The binder, an antibody Fv, covers a patch of bacterial ribosome-binding factor A made up of the N-terminus, the helix that follows it and two nearby loops.

Target: MGRKWIARVREEIKRRLSEILEFGTRDPRLELVTVMDVRISSDLNYATIYVSVTGREASEEEAIKVLNEHRGFFRSELAKRLTLRHTPELRFELDLVEKRARRIEEVLREEGSRNL

Starting design: VH: EVQLQESGPSLVKPSQTLSLTCSVTGDSVTRRLWSWIRKFPGNKLEYMGYIDNFGSTDYHPSLKSRISITRDTSKNQYYLQLNSVTTEDTATYYCASDGDGVWGAGTTVTVSS VL: DIVLTQSPATLSVTPGDSVSLSCRASQSVSSLLHWYQQKSHESPRLLIKYASTLESGIPSRFSGSGSGTDFTLSINSVETEDFGMYFCQQLQDDDFTFGGGTKLEIK

Structure prediction before any mutation:
Amino acid sequence: MGRKWIARVREEIKRRLSEILEFGTRDPRLELVTVMDVRISSDLNYATIYVSVTGREASEEEAIKVLNEHRGFFRSELAKRLTLRHTPELRFELDLVEKRARRIEEVLREEGSRNL
Amino acid sequence: EVQLQESGPSLVKPSQTLSLTCSVTGDSVTRRLWSWIRKFPGNKLEYMGYIDNFGSTDYHPSLKSRISITRDTSKNQYYLQLNSVTTEDTATYYCASDGDGVWGAGTTVTVSS
Amino acid sequence: DIVLTQSPATLSVTPGDSVSLSCRASQSVSSLLHWYQQKSHESPRLLIKYASTLESGIPSRFSGSGSGTDFTLSINSVETEDFGMYFCQQLQDDDFTFGGGTKLEIK
Repeated sequence: MGRKWIARVREEIKRRLSEILEFGTRDPRLELVTVMDVRISSDLNYATIYVSVTGREASEEEAIKVLNEHRGFFRSELAKRLTLRHTPELRFELDLVEKRARRIEEVLREEGSRNL
Repeated sequence: EVQLQESGPSLVKPSQTLSLTCSVTGDSVTRRLWSWIRKFPGNKLEYMGYIDNFGSTDYHPSLKSRISITRDTSKNQYYLQLNSVTTEDTATYYCASDGDGVWGAGTTVTVSS
Repeated sequence: DIVLTQSPATLSVTPGDSVSLSCRASQSVSSLLHWYQQKSHESPRLLIKYASTLESGIPSRFSGSGSGTDFTLSINSVETEDFGMYFCQQLQDDDFTFGGGTKLEIK
């Protein structure tokens, strides 16, 4: 639905969900969650929220479970903050791009230390 | 439930500015993507541009130098301004809500001396 | 700038015939294509959204298919009320361009 308009909608959703996570929740399991990217279906009915979670893999799995168990809460809070006629259904997933980038940096640092 | 109605002059002289109003009922002008579309003699449709829920606009490249779309949230209206019109701007002008398939009845504008 | 080419420009048929109208895009629009009908003295009426989804209240004799660059609107057993203009519209780019239209007329 118009690539420029969709980009504005994605940015607004990202901004508002970040606010909800930072100021609108009290669950300690979500304190280290960052919204990295938002993707929306072409009919605007569904949105996938890609998140980064600081910490161990077990903390990542737990955060994703908590986010998806409470997707209705997040959708309701998002609807209060958006000026869209219809708020998409939400699904939360890990952002593997950020995770891969950090792993590459760790590998490069280890190689540098070994060569010294 | 959303209804749109165009209003404005039916006759405009060449080189003048065409100004049209779309009155919106059944939803807020801030909640949708609102469009102007025109139909030329010969049954050709041209999408002119939109104003979105954020107040951002996007215009057809061929019109970009002379078109303006604005809104007034207190009146629940949005507007078309087309500068420097010629006889080639003679058309039926529609306002529409994108994605919903809801159009106004249209207003015919003739550009003639 | 995405150009939509509709063919044929005019299609003459007898009520009861089944027809297909073509819309070809100059570059991929995925499934972001709507079909409109416009009868004489009326505003355009949305028939099919997102290439294949029938709009609420539209008779089931209308159907849409295709993706990418090639799209088809099909009318199974044309009725006298179906004569008029048919337009495709792309929603991939924000210029939301229309095709040139197909006139469906009585033979």

The helix presents R3, K4, W5, R8, V9 and E12, while M1, G2, S42, D43, T83, L84 and R85 lie in loops. Numbering is sequential along each chain. Binder residues are marked heavy or light, and unmarked residues belong to the target. Every structure and outcome here is computed, with no experiment to confirm it. Each round mutates the best design so far, called the template.

## Round 1

With heavy N53T/D98R, the template is predicted to remain by far the better binder. Heavy N53 in CDR-H2 hydrogen-bonds to W5 and T83, and heavy D98 in CDR-H3 grazes M1. The variant cannot be placed reliably, so the cause is uncertain, though threonine may be too short to keep those bonds.

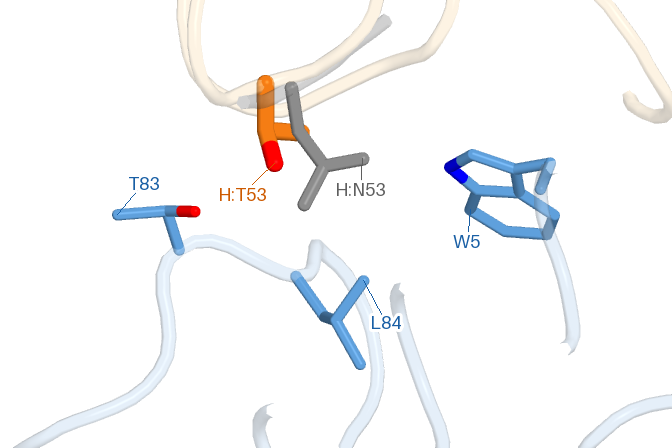
Heavy N53T, overlaid on the template pose near W5, T83 and L84, with the old side chain gray, the new one orange and target residues blue. Only one of the repeated predictions is pictured each time, with dashes for its possible hydrogen bonds; only those that persist from model to model count as bonds in the text.

## Round 2

Heavy L33P with light D94E sends predicted affinity sharply down. Proline in CDR-H1 still touches W5. In CDR-L3, light D94 hydrogen-bonds to the backbone of R3, K4 and W5, but the longer glutamate keeps only the R3 bond. Light L91 and Q92 also lose their backbone bonds, suggesting that the shorter acid helps align this loop.

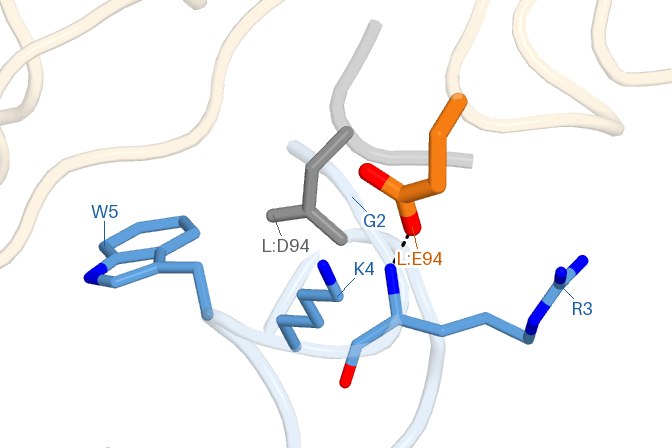
Light D94E beside G2, R3, K4 and W5.

## Round 3

Consider light L32I/Y50S, which greatly hurts predicted binding. Light L32 in CDR-L1 rests on S42, and light Y50 in CDR-L2 on D43. Isoleucine only brushes the target, and serine makes no lasting contact. Light CDR-L3 also loses backbone bonds to G2 and R3, so these side chains may brace the wider light-chain interface.

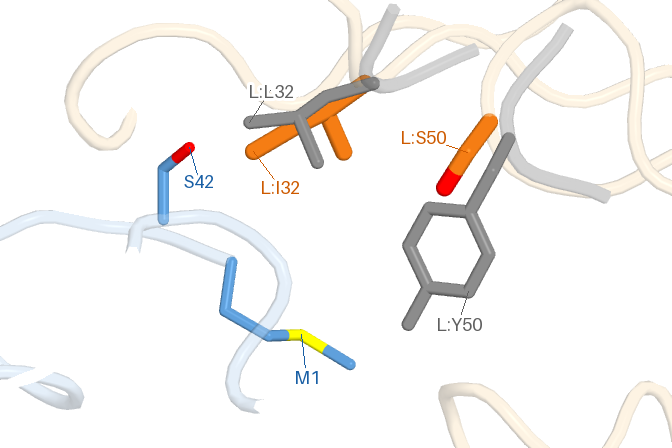
Light L32I/Y50S near M1 and S42, with the template overlaid on the new pose.

## Round 4

The binder takes on heavy S56I and light Q92E, and its predicted grip tightens. Isoleucine in CDR-H2 lies against R8 as serine did, but offers more nonpolar surface. Light E92 keeps its backbone bond to R3 and adds a salt bridge, while light D93 loses its own. Either mutation could explain the gain, and both enter the template.

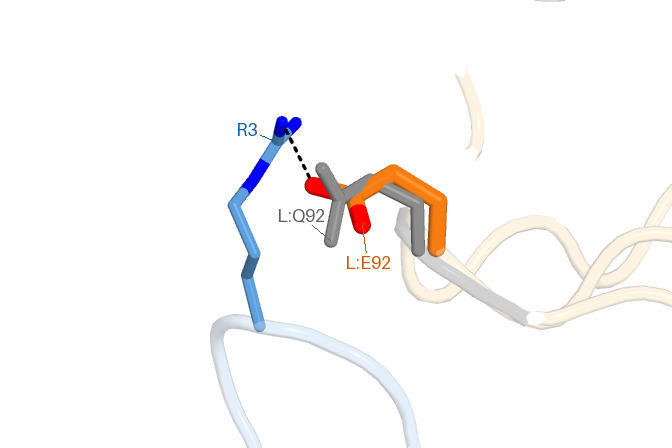
Light Q92E beside R3.

## Round 5

With heavy R32Y/Y50A, predicted affinity falls. Tyrosine in CDR-H1 removes a positive charge next to R85 and packs against M1, W5 and L44. In CDR-H2, however, alanine cannot make the hydrogen bond from heavy Y50 to R8, a loss that may outweigh the new packing.

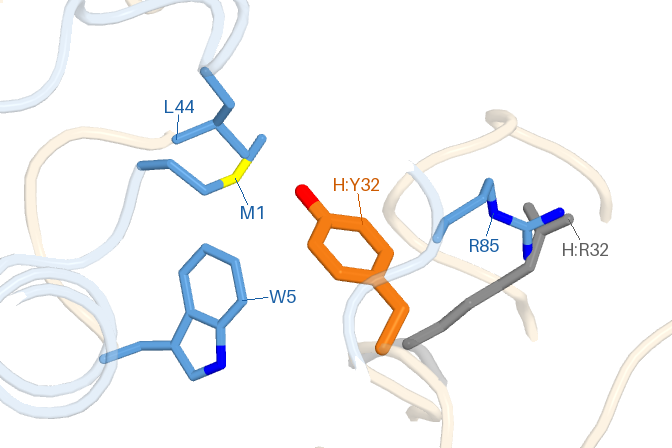
Heavy R32Y among M1, W5, L44 and R85.

## Round 6

Given heavy D98V and light Y50F, the variant is predicted to outperform the template. Valine, like the aspartate before it, hardly reaches M1. Phenylalanine sheds the hydroxyl and contacts S42 as well as D43. Better ring packing or removal of the heavy-chain charge could be responsible, and both mutations carry forward.

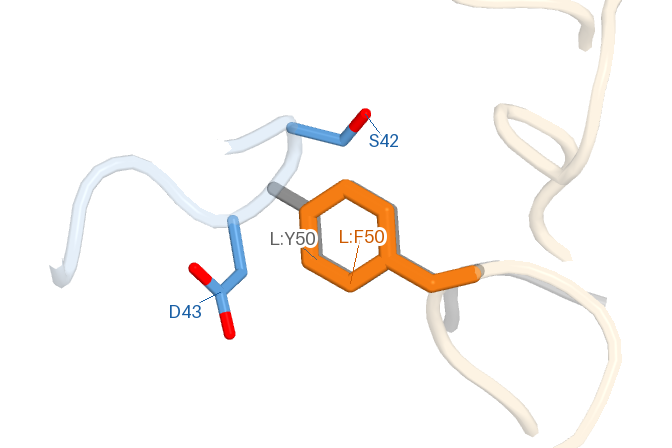
Light Y50F beside S42 and D43.

## Round 7

Heavy I56G with light D93Y brings predicted affinity down. Tyrosine packs against R3 and hydrogen-bonds to it, where aspartate only skims G2 and R3. Glycine gives up the packing on R8 and may loosen CDR-H2, so the added contacts need not mean a net gain.

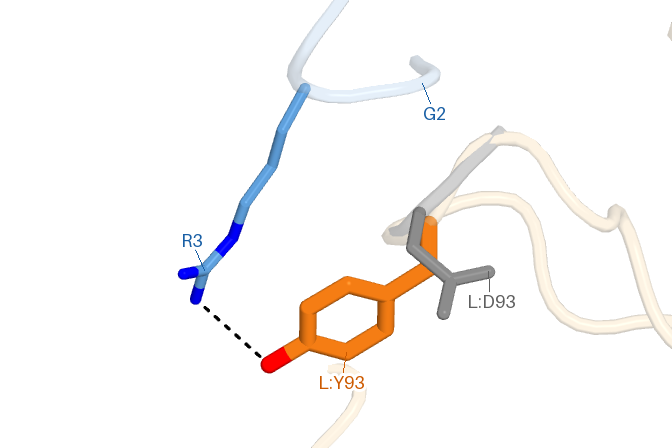
Light D93Y near G2 and R3.

## Round 8

Take heavy R31I with light F50L, which leaves predicted binding about the same. Isoleucine in CDR-H1 loses a hydrogen bond to the L84 backbone, but keeps the main-chain bond to R85 and packs against that residue. Leucine retains contact with D43 but not S42. These trades may balance, and the template stays.

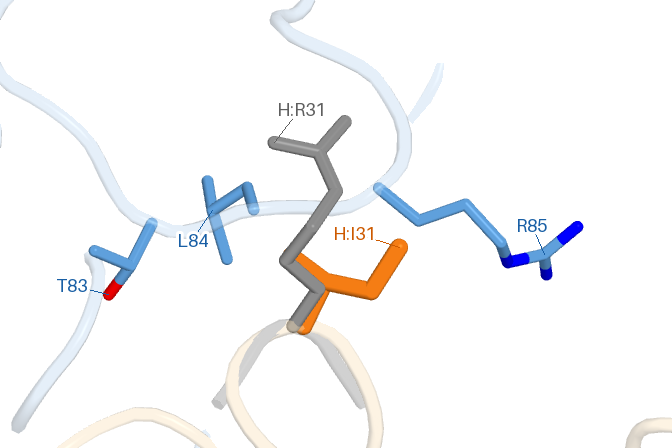
Heavy R31I beside T83, L84 and R85.

## Round 9

The binder receives heavy N53L and light L91D, and its modelled hold weakens greatly. Leucine touches L84 but cannot replace the amide's hydrogen bonds to W5 and the T83 backbone. Light D91 keeps its contacts with M1 and G2, yet puts a charge against a nonpolar methionine. Both swaps could be costly.

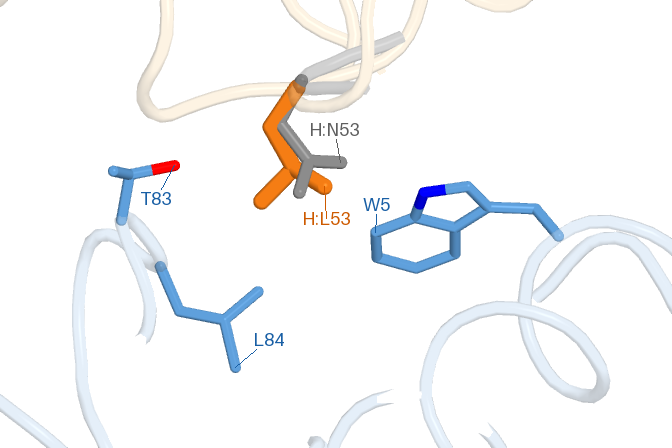
Heavy N53L near W5, T83 and L84.

## Round 10

With heavy F54W/D58S, predicted affinity stays roughly where it was, and the template is kept. Tryptophan in CDR-H2 covers R8, V9 and E12 just as phenylalanine does. Serine gives up the salt bridge to K4, so either that bridge matters little or the larger ring compensates.

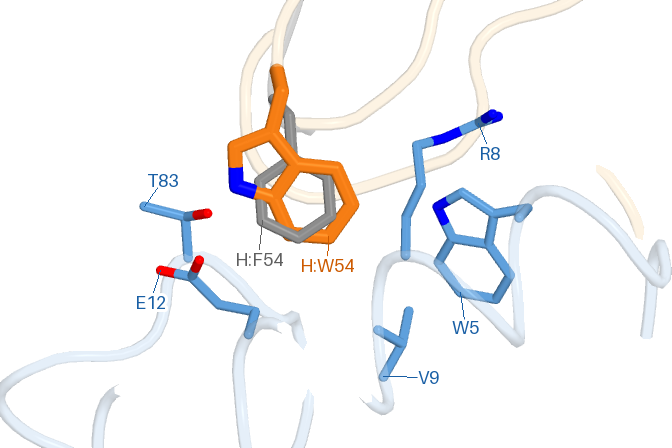
Heavy F54W amid W5, R8, V9, E12 and T83.

## Round 11

If heavy D52R and light E92D go in, the template is expected to bind far better than the variant. Heavy D52 in CDR-H2 lies against W5 and pairs with R8, which arginine would probably repel. Light D92 has less reach toward R3 than glutamate. No dependable pose emerges to check either idea.

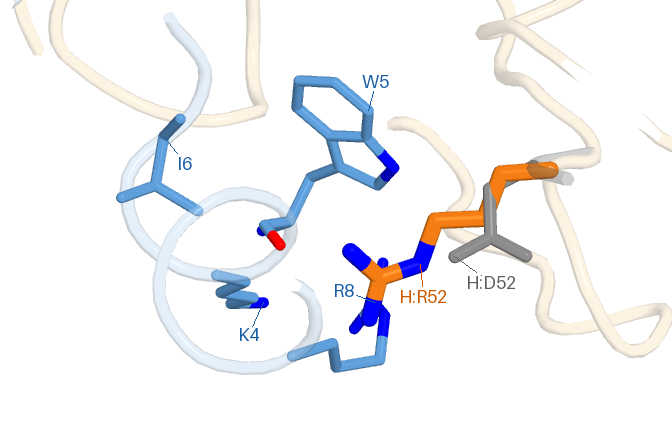
Heavy D52R, overlaid on the template pose near K4, W5, I6 and R8.

## Round 12

Heavy D52Y/D100E drives predicted affinity far down. Tyrosine packs against W5 and V9 but forfeits the R8 salt bridge, and neighbouring heavy N53 loses its hydrogen bonds. In CDR-H3, glutamate scarcely meets R85, where heavy D100 forms a salt bridge. Keeping the charge does not preserve the geometry here.

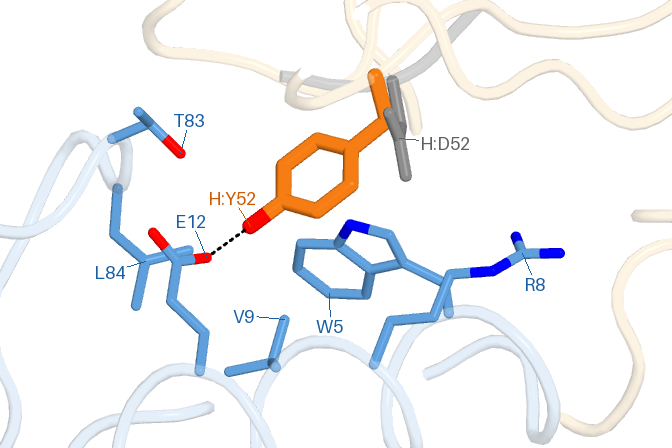
Heavy D52Y among W5, R8, V9, E12, T83 and L84.

## Round 13

Now consider heavy L33H with light D93Y, which hurts predicted binding. Histidine still meets W5, though a polar ring may suit it less than leucine does. Tyrosine again packs against R3 and hydrogen-bonds to it. Both variants carrying light Y93 fall short, but it is never tried alone, so blame remains uncertain.

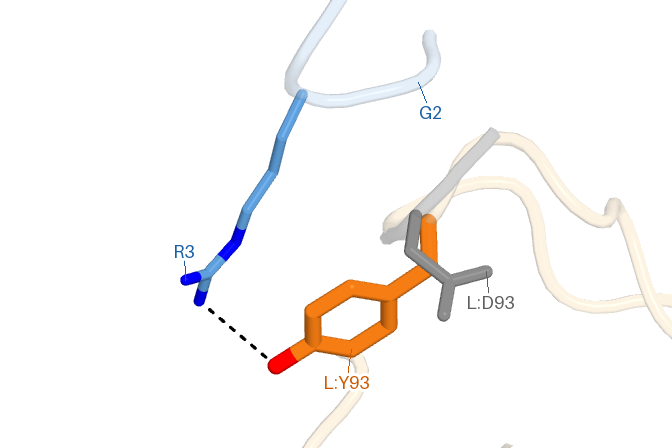
Light D93Y next to G2 and R3.

## Round 14

The binder is altered by heavy F54P/G99S, and its predicted grip loosens sharply. Proline abandons the packing on R8, V9 and E12 and may distort CDR-H2. Serine in CDR-H3 reaches M1, where glycine has no stable contact, but this seems a poor exchange for a ring spanning the helix.

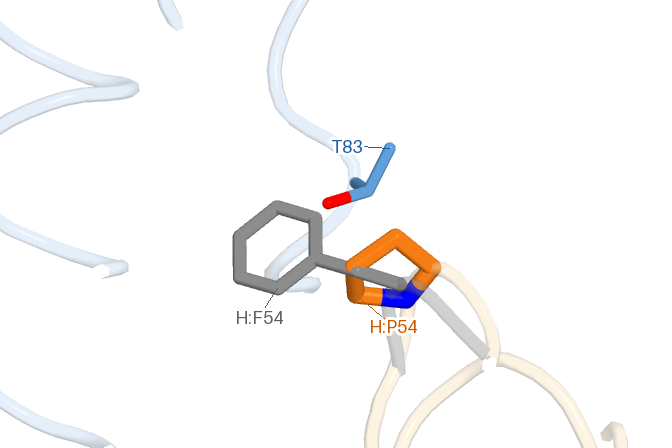
Heavy F54P near T83, with the template overlaid on the new pose.

## Round 15

With heavy L33W/G99L, predicted affinity drops steeply. Tryptophan extends beyond W5 to R8, V9 and T83, and leucine meets W5 and L84. But the binder shifts, heavy R31 loses its bonds to L84 and R85, and heavy D52 leaves W5. The extra bulk probably displaces a fit that was already close.

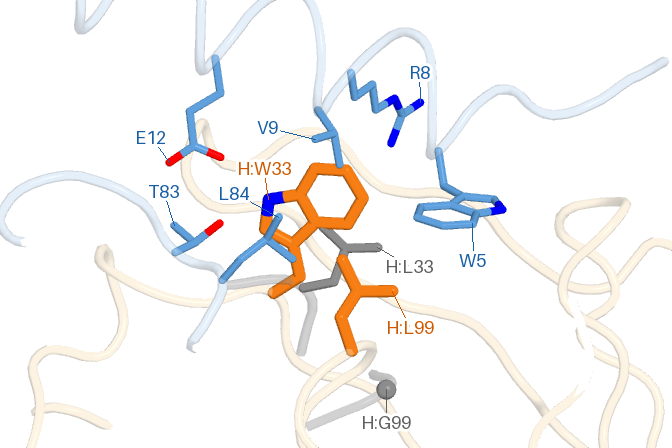
Heavy L33W/G99L among W5, R8, V9, E12, T83 and L84, with the template overlaid on the new pose.

## Round 16

Against a variant carrying heavy D58N/D100S, the template is predicted to be much the stronger binder. The acids that pair with K4 and R85 both become neutral, and the pose is uncertain. Since round 10 tolerates losing the K4 bridge, the R85 bridge is the likelier culprit.

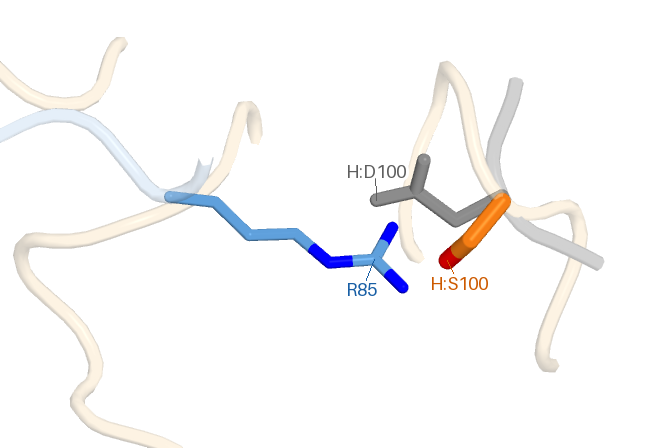
Heavy D100S, overlaid on the template pose beside R85.

## Round 17

Heavy T30Q/D58W lowers predicted affinity a long way. Heavy T30 in CDR-H1 only brushes T83, while heavy D58 pairs with K4. No trustworthy pose is available to explain the result. Serine is tolerated at heavy 58, so tryptophan's bulk may matter more than the lost charge, though glutamine could contribute.

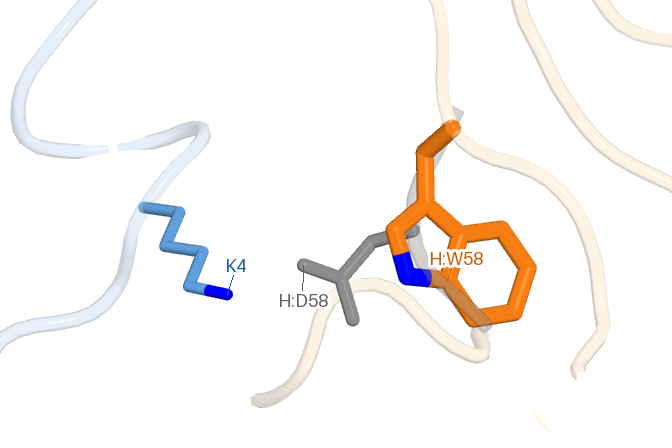
Heavy D58W beside K4.

## Round 18

Take heavy R32D/V98P, which helps predicted binding. Aspartate replaces a like charge beside R85 with a salt bridge, hydrogen-bonds to its backbone and touches W5. Heavy D27 and W34 also engage R85, although heavy R31 loses its backbone bond there. Proline makes no lasting contact. The charge reversal is the likelier cause, but proline could reshape CDR-H3. Both mutations join the template.

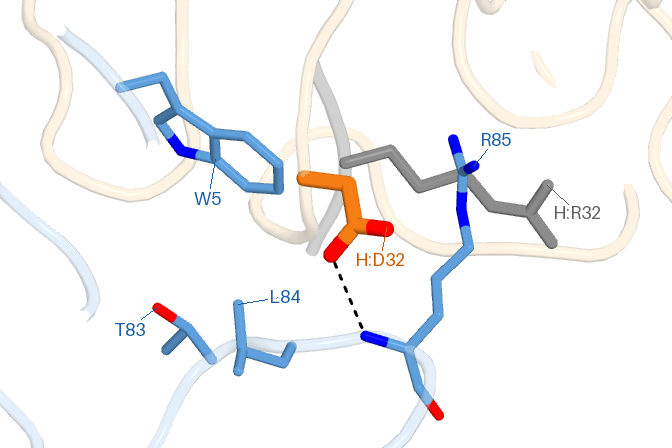
Heavy R32D among W5, T83, L84 and R85.

## What the target wants

The best design carries heavy R32D/S56I/D98P and light Y50F/Q92E. It has a confidently modelled interface and is predicted to bind far better than the starting design.

Final design: VH: EVQLQESGPSLVKPSQTLSLTCSVTGDSVTRDLWSWIRKFPGNKLEYMGYIDNFGITDYHPSLKSRISITRDTSKNQYYLQLNSVTTEDTATYYCASPGDGVWGAGTTVTVSS VL: DIVLTQSPATLSVTPGDSVSLSCRASQSVSSLLHWYQQKSHESPRLLIKFASTLESGIPSRFSGSGSGTDFTLSINSVETEDFGMYFCQQLEDDDFTFGGGTKLEIK

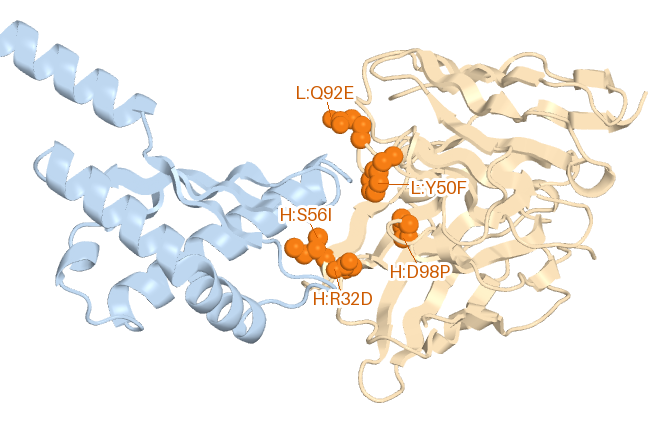
The whole final complex, with the target pale blue, the binder pale orange and side chains that differ from the start as orange spheres.

Because mutations come in pairs, preferences at single positions are inferences. The predictions favor well-placed acids around the target's arginines: heavy D27, D32 and D100 at R85, heavy D52 at R8, and light E92 at R3. The bridge from heavy D58 to K4 looks more dispensable.

They also favor precise hydrogen bonding, from light D94 to the backbone at the start of the helix, heavy N53 to W5 and T83, and heavy Y50 to R8. For packing, they prefer leucine at heavy 33 against W5, an aromatic ring at heavy 54 across the helix, and isoleucine at heavy 56 on R8. Light L91 and F96 cover the N-terminus, while light L32 and F50 cover S42 and D43.

The changes to avoid, by these predictions, are positive charges facing the arginines, longer acids at light 94 or heavy 100, loss of the ring at heavy 54, and added bulk at heavy 33 and 99 together.